# Reshaping a minibinder against riboflavin synthase

Target, riboflavin synthase: MFTGIVQGMGRVVLIEQPAPDFRRHTVELPEHMAHGLQTGASVAHNGCCLTIAAANGRQAAFDLMDETLAKTNLGRLKTGDMVNLERAARIGDEIGGHLMSGHITCTAAITRIKRGAHNTAMWFALPAAVRPYILPKGFVGLDGCSLTVGDVSDTEFSVHLIPETLQRTLFGTRQAGDAVNLEADPQTQAVVDTVARVLAQRA

Starting minibinder: QKKFFDFDFDDLFKDDEFKDQFKTFYDIFQKVIKKFMKKNGFDDDDFEEIYEEFKDELKEIFKKFKRKYRELRR

This is the structural model for those sequences.
């Protein structure tokens, strides 16, 4: 489980592909996140749960399978790129808005950005797979951030980002056209799917 | 706004640290369920029968998420 509060950004320092369907990323964690890195522990990369395969100092290696590379923006990473990081939630951790699973549903492209002094609005193309789950004033996970959904149309949804979020996360440098990892809110999905099932049985 | 369905939300989440967060979910879900019923041709007269088919499942969903959130605060 993850809180949806990005703890820092790491840098991809090495990418290896030992097999065609298997990639390894070595990521350098910021010092404040690098304590007690152990093989088998979970770390979210742009909201995607990965497992530490090896650790040395502030660097940790993570193994990525084809499905992860295809469904997330992690397959687009290059050496030198930054990723949002969150270590697995612990007792007493603060929750950003909703609990996140670390399982990415799909990516969503940023369609436009409106930057202001105290608020940045971003719009995302609304993927068909998640359309029923993206609700005004509900929650969505975007690159590991738990965010409140603003406006929703047939084709887009918006979020609003405060300066602290822009400074602490990749959202400070994201641009229109960038693909962002999207996790549908698990609670919203459970309710919507249950209601849809019951209504479909009566149609 | 009128409640579209009723399970004892105030009793279930009374004194819960995350009550406001679950109230937000509860309010959203009332709107979602009403929208889905309208889209599928069901009116308010159909609601009572349909609600009885899923109310216990919804209550268990809310209880499950309540337990998950509370595990972070023990």
């Amino acid at each position: 489980m993850f809180t949806g509060i990005v703890q820092g950004m790491g840098r991809v320092v090495l990418i290896e592909q030992p097999a065609p369907d298997f990639r390894r990323h070595t990521v350098e964690l910021p010092e404040h996140m690098a304590h007690g890195l152990q093989t088998g522990a979970s770390v979210a990369h742009n909201g995607c749960c990965l497992t530490i395969a090896a650790a040395n100092g502030r660097q940790a290696a993570f193994d990525l399978m084809d499905e992860t590379l295809a469904k997330t923006n992690l397959g687009r990473l290059k050496t030198g790129d930054m990723v949002n990081l969150e270590r697995a939630a612990r007792i007493g951790d603060e929750i950003g808005g909703h609990l996140m699973s670390g399982h990415i549903t799909c990516t969503a492209a940023i369609t436009r950005i409106k930057r202001g002094a105290h608020n940045t609005a971003m719009w995302f193309a609304l993927p068909a797979a998640v359309r029923p789950y993206i609700l005004p004033k509900g929650f969505v996970g975007l690159d590991g951030c738990s965010l409140t959904v603003g406006d929703v149309s047939d084709t887009e949804f918006s979020v609003h980002l405060i300066p602290e979020t822009l400074q602490r996360t990749l959202f400070g440098t994201r641009q229109a056209g960038d693909a962002v990892n999207l996790e549908a809110d698990p609670q919203t999905q459970a309710v919507v799917d249950t209601v849809a099932r019951v209504l479909a049985q009566r149609a | 706004q009128k409640k579209f369905f009723d399970f004892d939300f105030d009793d279930l989440f009374k004194d819960d640290e995350f009550k406001d967060q679950f109230k937000t979910f509860y309010d959203i879900f009332q709107k979602v369920i009403k929208k889905f019923m309208k889209k599928n041709g069901f009116d308010d007269d159909d609601f009572e029968e349909i609600y009885e088919e899923f109310k216990d499942e919804l209550k268990e969903i809310f209880k499950k998420f309540k337990r998950k959130y509370r595990e972070l605060r023990r």

The site had two main parts. A target helix running from Pro186 to Arg202 offered a hydrophobic stripe of Ala190, Val191, Val195, Val198 and Leu199, bordered by Arg197 and Arg202. Beside it lay the target's loop from Ala89 to Leu99 and a patch formed by Leu135, Lys137 and Phe139. The 74-residue binder covered this surface mainly with its second and third helices.

All structures and binding effects described here were computed, and none was measured experimentally. Each candidate was built on the current lead, initially the starting design.

## 1. T24K

Thr24, in the binder's second helix, only grazed target Lys137. With lysine there, the candidate was predicted to bind about as well as before, and the substitution was not kept. Lys24 found no lasting partner on the target, suggesting that this position contributed little.

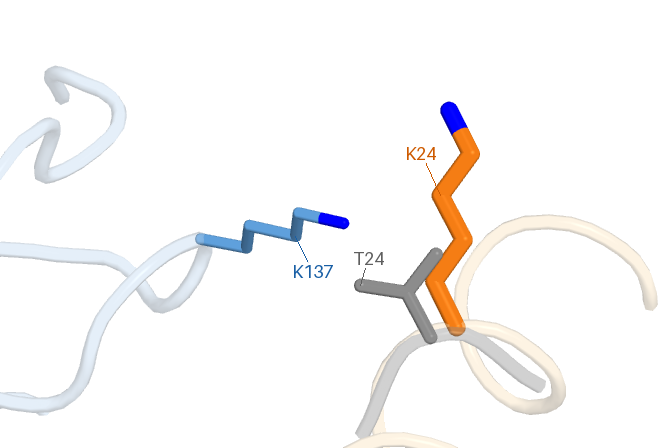
T24K near target Lys137, with the old side chain in gray, the new one in orange and the target in blue. These views use one predicted model apiece and draw its polar contacts as dashes; the discussion ignores those that don't recur across predictions.

## 2. I61R

Ile61, in the binder's third helix, rested against target Ala190 and Val191. The arginine variant was predicted to bind far more weakly and was dropped. It could not be placed reliably on the target, but a likely cause was the cost of burying a long, charged side chain against small hydrophobic ones.

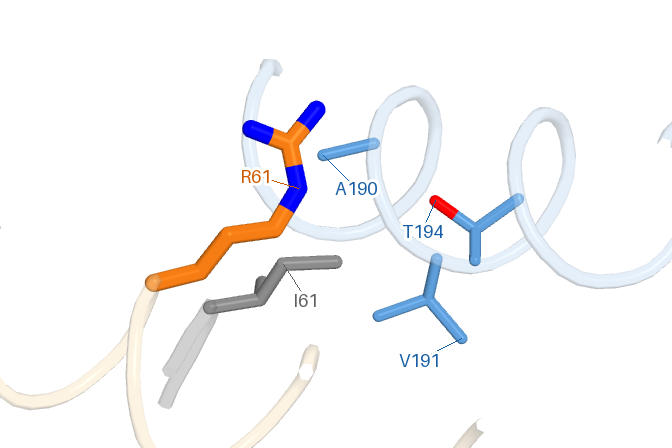
I61R laid onto the earlier design's pose, with target Ala190, Val191 and Thr194.

## 3. L72S/R73Y

At the end of the third helix, binder Leu72 nestled among target Ala89, Ile95 and Leu99. Both it and neighboring Arg73 hydrogen-bonded to the backbone of target Gly92. The pair of substitutions was expected to reduce affinity and was discarded. No dependable pose emerged. Small, polar serine may have left the hydrophobic loop residues uncovered, though its effect could not be separated from the tyrosine's.

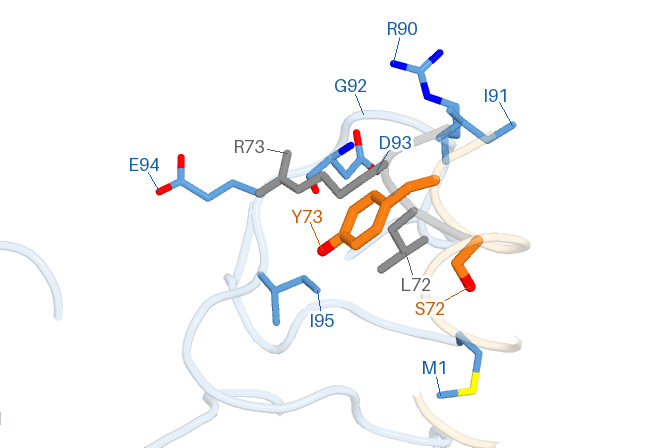
L72S/R73Y laid onto the earlier design's pose, with target Met1 and Arg90 through Ile95.

## 4. Y69G

Binder Tyr69, in the third helix, lay against target Ile95, His98 and Leu99 and hydrogen-bonded to the Leu99 backbone. Glycine made this a poorer predicted binder, so tyrosine stayed. The bound arrangement was uncertain. Removing the side chain presumably sacrificed its packing, and glycine may also have loosened the helix.

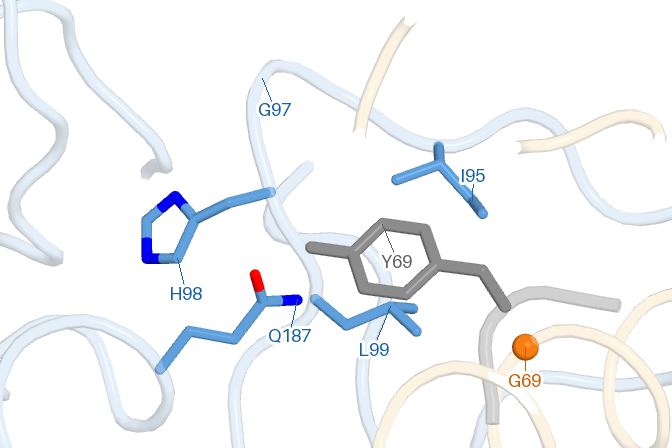
Y69G with target Ile95, Gly97, His98, Leu99 and Gln187.

## 5. I33L/F54Y

Ile33, in the binder's second helix, touched target Val195, while Phe54, in the third, touched Val198. This candidate was predicted to bind worse and was set aside. Without a trustworthy pose, the cause remained open: the tyrosine hydroxyl may have been unwelcome in a hydrophobic seam, or leucine's different branching may have fitted poorly.

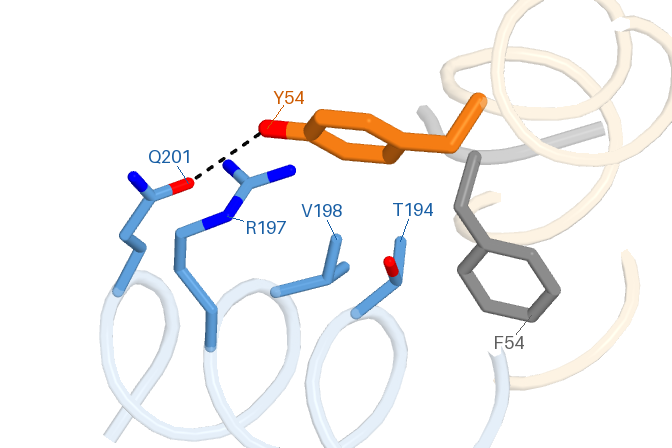
F54Y with target Thr194, Arg197, Val198 and Gln201.

## 6. F54L

Binder Phe54, the partner of target Val198, was now changed alone. The candidate was predicted to bind more tightly and became the current lead. Leu54 kept the Val198 contact and also reached target Thr194 and Val195, although binder Arg73 lost its hydrogen bond to Gly92. A compact aliphatic side chain probably settled between the turns of the target helix more easily than a flat ring.

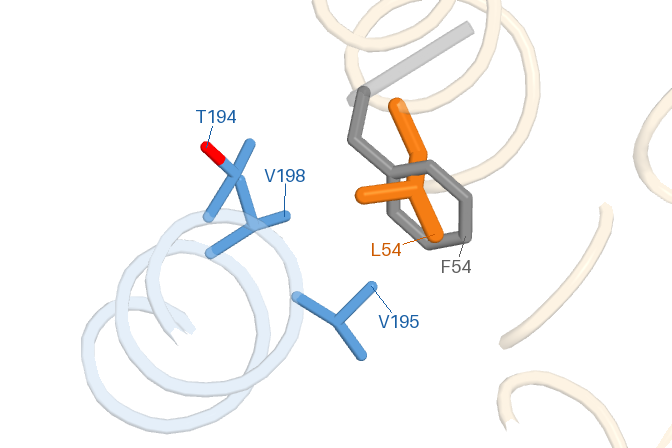
F54L with target Thr194, Val195 and Val198.

## 7. I33V/E49D

Binder Ile33 sat against target Val195, and Glu49, in the third helix, now only brushed Arg202. Shortening both left predicted affinity essentially unchanged, and neither substitution was retained. Val33 still reached Val195 and Asp49 remained at the fringe of Arg202, which may explain the tolerance.

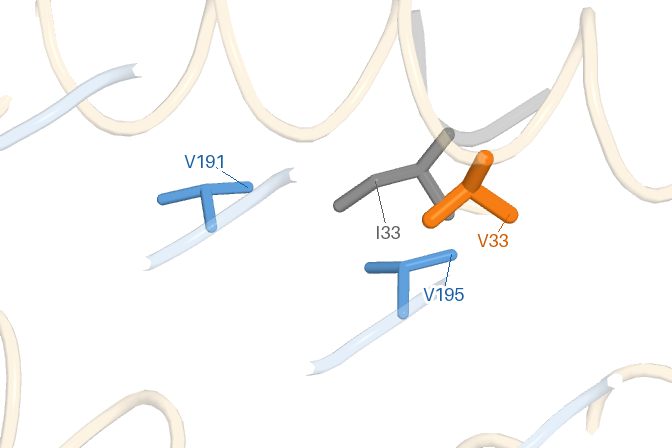
I33V with target Val191 and Val195.

## 8. F25M/L72A

Phe25, in the binder's second helix, contacted target Phe139, Asp185 and Gln187, while Leu72 held the target loop at Ala89, Gly92, Ile95 and Leu99. The candidate was predicted to bind about equally well, so the current lead stood. Met25 kept only Phe139 and Ala72 only Leu99, while binder Arg73 took up a backbone hydrogen bond to Gly92. The contacts did not fully explain why so much packing could be spared.

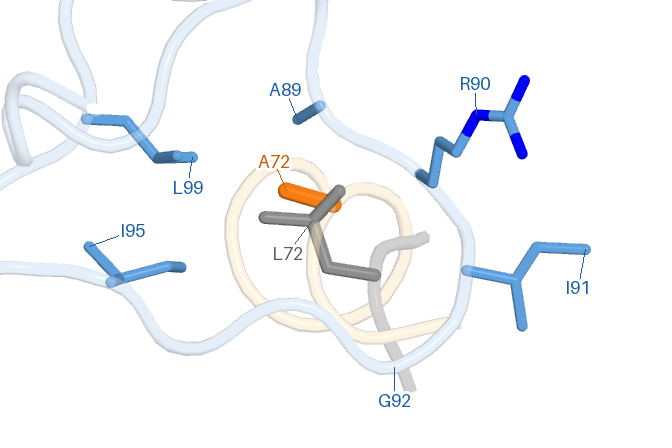
L72A with target Ala89 through Gly92, Ile95 and Leu99.

## 9. F42L/Y69I

Phe42, in the loop between the binder's second and third helices, leaned on target Leu199. Binder Tyr69 supplied packing and a hydrogen bond around target Leu99. Expected affinity hardly moved, and the pair was not adopted. Leu42 only skimmed Leu199, and Ile69 lost the hydrogen bond and His98 but still covered Ile95 and Leu99. Set beside the glycine result, this suggested that hydrophobic bulk at position 69 mattered more than the hydroxyl.

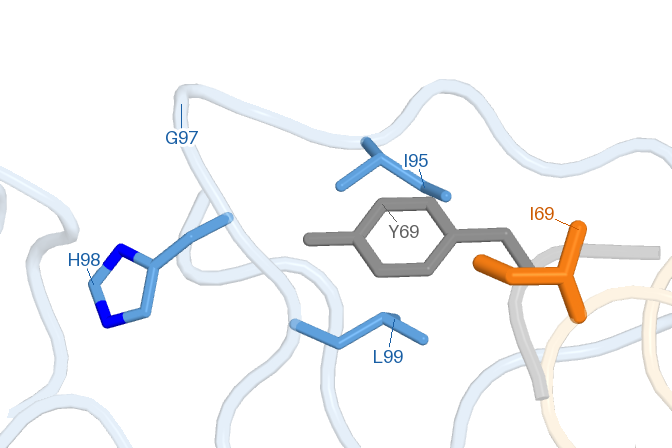
Y69I with target Ile95, Gly97, His98 and Leu99.

## 10. F25H/L58K

Binder Phe25 lay against target Phe139, Asp185 and Gln187, and Leu58, in the third helix, against Val191. The result was a poorer predicted binder, which was rejected. The pose shifted: His25 moved to target Ile95 and Gly97, Lys58 had no stable contact, and binder Phe29 and Ile33 let go of Val191 and Val195. A charge facing the hydrophobic stripe plausibly drove the move, but histidine may have contributed.

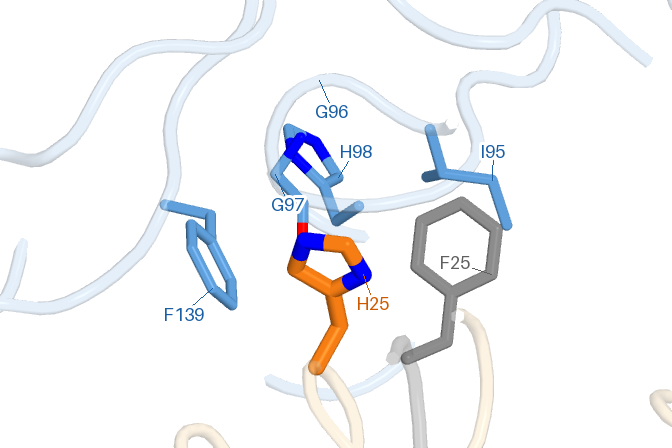
F25H with the old binder laid onto the new pose, showing target Ile95 through His98 and Phe139.

## 11. E53K/L72R

Glu53, in the binder's third helix, touched target Val198 and formed a salt bridge with Arg202, while Leu72 occupied its niche in the target loop. Together the substitutions were expected to reduce affinity, and they were not kept. Lys53 retained Val198 but lost the salt bridge, and Arg72 traded the old loop contacts for target Met1. Either the charge reversal or the new charge at a hydrophobic niche could have been responsible.

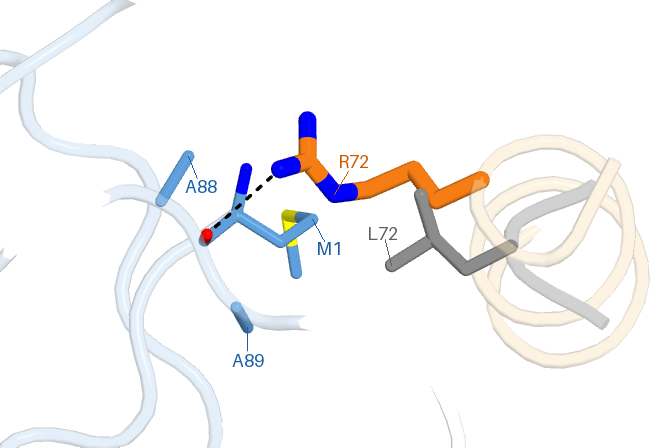
L72R with the old binder laid onto the new pose, showing target Met1, Ala88 and Ala89.

## 12. E57D

Binder Glu57, in the third helix, lay along target Thr194 and paired with Arg197. The aspartate variant was predicted to bind neither better nor worse, leaving the current lead in place. The shorter side chain lost the salt bridge and scarcely reached Thr194. That ion pair was probably worth little, as is common where water competes for the charges.

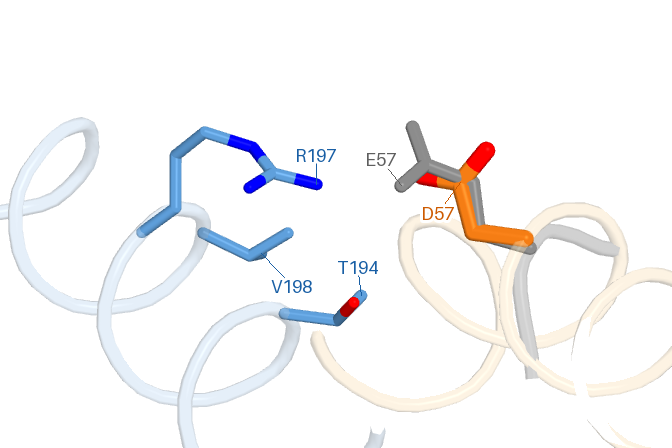
E57D with target Thr194, Arg197 and Val198.

## 13. F36M/R74K

Phe36, in the binder's second helix, covered target Val195, Ala196 and Leu199, and the terminal Arg74 touched target Ile91. This candidate was a better predicted binder, and both substitutions joined F54L in the current lead. Met36 contacted Val192, Val195 and Ala196, while Lys74 made only glancing contact with Ile91. Flexible methionine may have followed the helix surface better than a rigid ring, though the two changes were not tested separately.

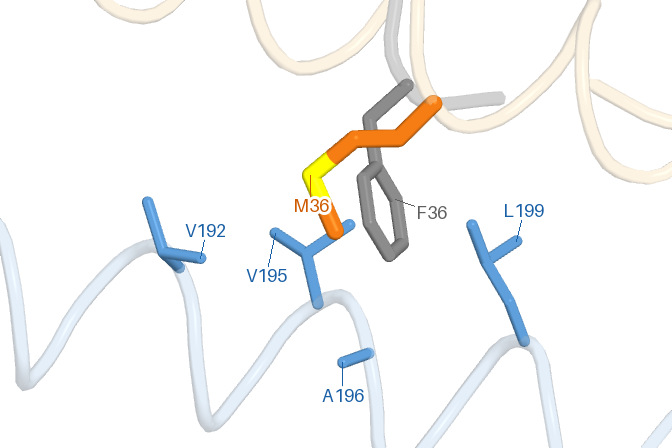
F36M with target Val192, Val195, Ala196 and Leu199.

## 14. Q21H/F29V

In the binder's second helix, Gln21 hydrogen-bonded to the backbone of target Gly97, and Phe29 pressed on Gln187, Thr188 and Val191. The pair was expected to enhance affinity and was carried forward. His21 kept the Gly97 bond, added one to Gln187 and packed against target His98 and Phe139. Val29 held only Val191, while binder Phe25 left Phe139 and picked up Thr188 and Val191. The gain may have come from histidine's polar ring, from repacking around the smaller valine, or from both.

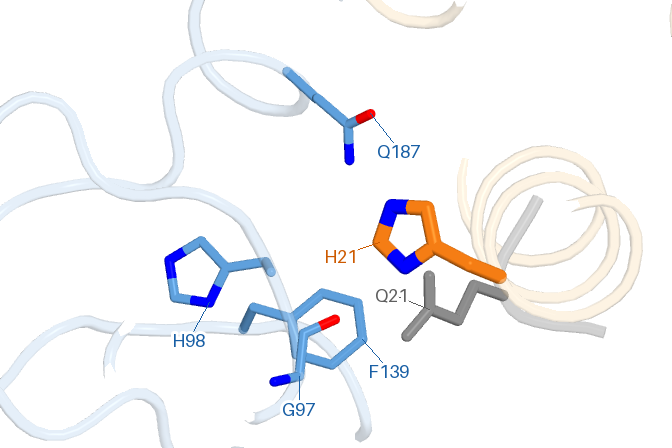
Q21H with target Gly97, His98, Phe139 and Gln187.

## 15. F9Y/M36F

Phe9, in the binder's first helix, had no persistent target contact, whereas Met36 lay on target Val192, Val195 and Ala196. The candidate was predicted to bind more weakly and was abandoned. Tyr9 stayed off the target, and Phe36 kept methionine's partners and added Leu199, so its contacts did not explain the decline. The result agreed with candidate 13 in hinting at a preference for methionine, but an effect of Tyr9 on the binder's fold could not be excluded.

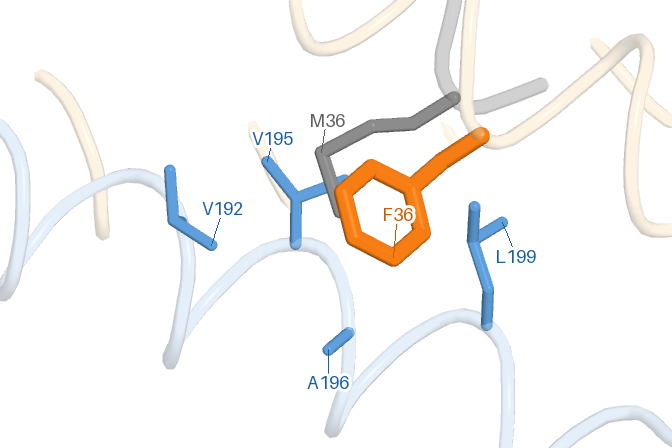
M36F with target Val192, Val195, Ala196 and Leu199.

## 16. L58M/K74Q

Binder Leu58 touched target Val191, and Lys74 by now rested on target Ile91. Predicted binding stayed much the same, and neither substitution was taken up. Met58 kept Val191 and added Thr194, while Gln74 largely withdrew from Ile91. Unlike the lysine tried earlier, methionine preserved the hydrophobic character of position 58, which probably explained its acceptance.

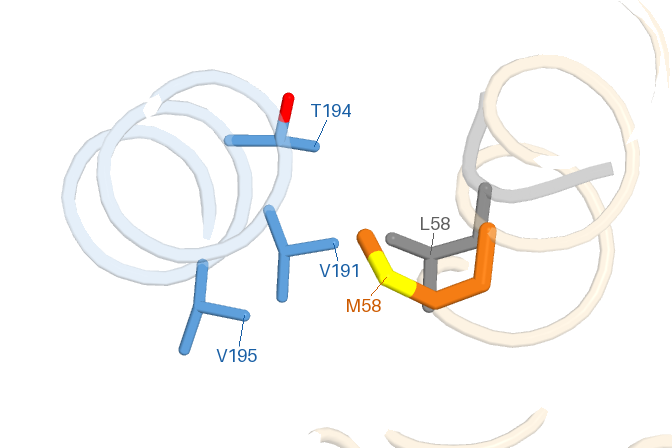
L58M with target Val191, Thr194 and Val195.

## The final design and what the target favored

The best design was candidate 14, carrying Q21H/F29V/F36M/F54L/R74K. It was predicted to bind far more tightly than the starting design, with a confidently modelled interface.

Final sequence: QKKFFDFDFDDLFKDDEFKDHFKTFYDIVQKVIKKMMKKNGFDDDDFEEIYEELKDELKEIFKKFKRKYRELRK

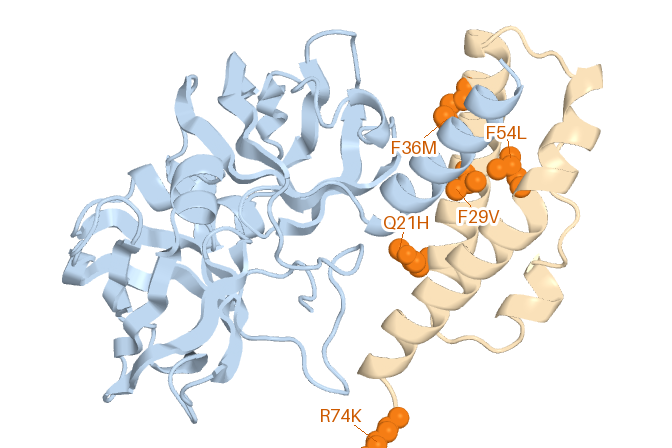
The whole final complex, with the target in pale blue, the binder in pale orange and the side chains that differ from the start as orange spheres.

The predictions favored a continuous hydrophobic face against the target helix, built from binder positions 25, 29, 33, 36, 54, 58 and 61. Larger was not necessarily better. Every accepted step replaced a phenylalanine on this face with a nonaromatic hydrophobic residue, although only Leu54 was tested alone.

At the target loop, the favored design had histidine at binder position 21, combining packing with hydrogen bonds, and a substantial hydrophobic side chain at 69. Position 72 accepted leucine or alanine, whereas pairs containing serine or arginine there fared worse. Binder Glu53 seemed worth keeping opposite target Arg202, while positions 24, 49 and 57 tolerated the changes tried.

The predictions argued against glycine at 69 and, above all, against positive charge facing the target's hydrophobic stripe, clearly at binder position 61 and probably at 58.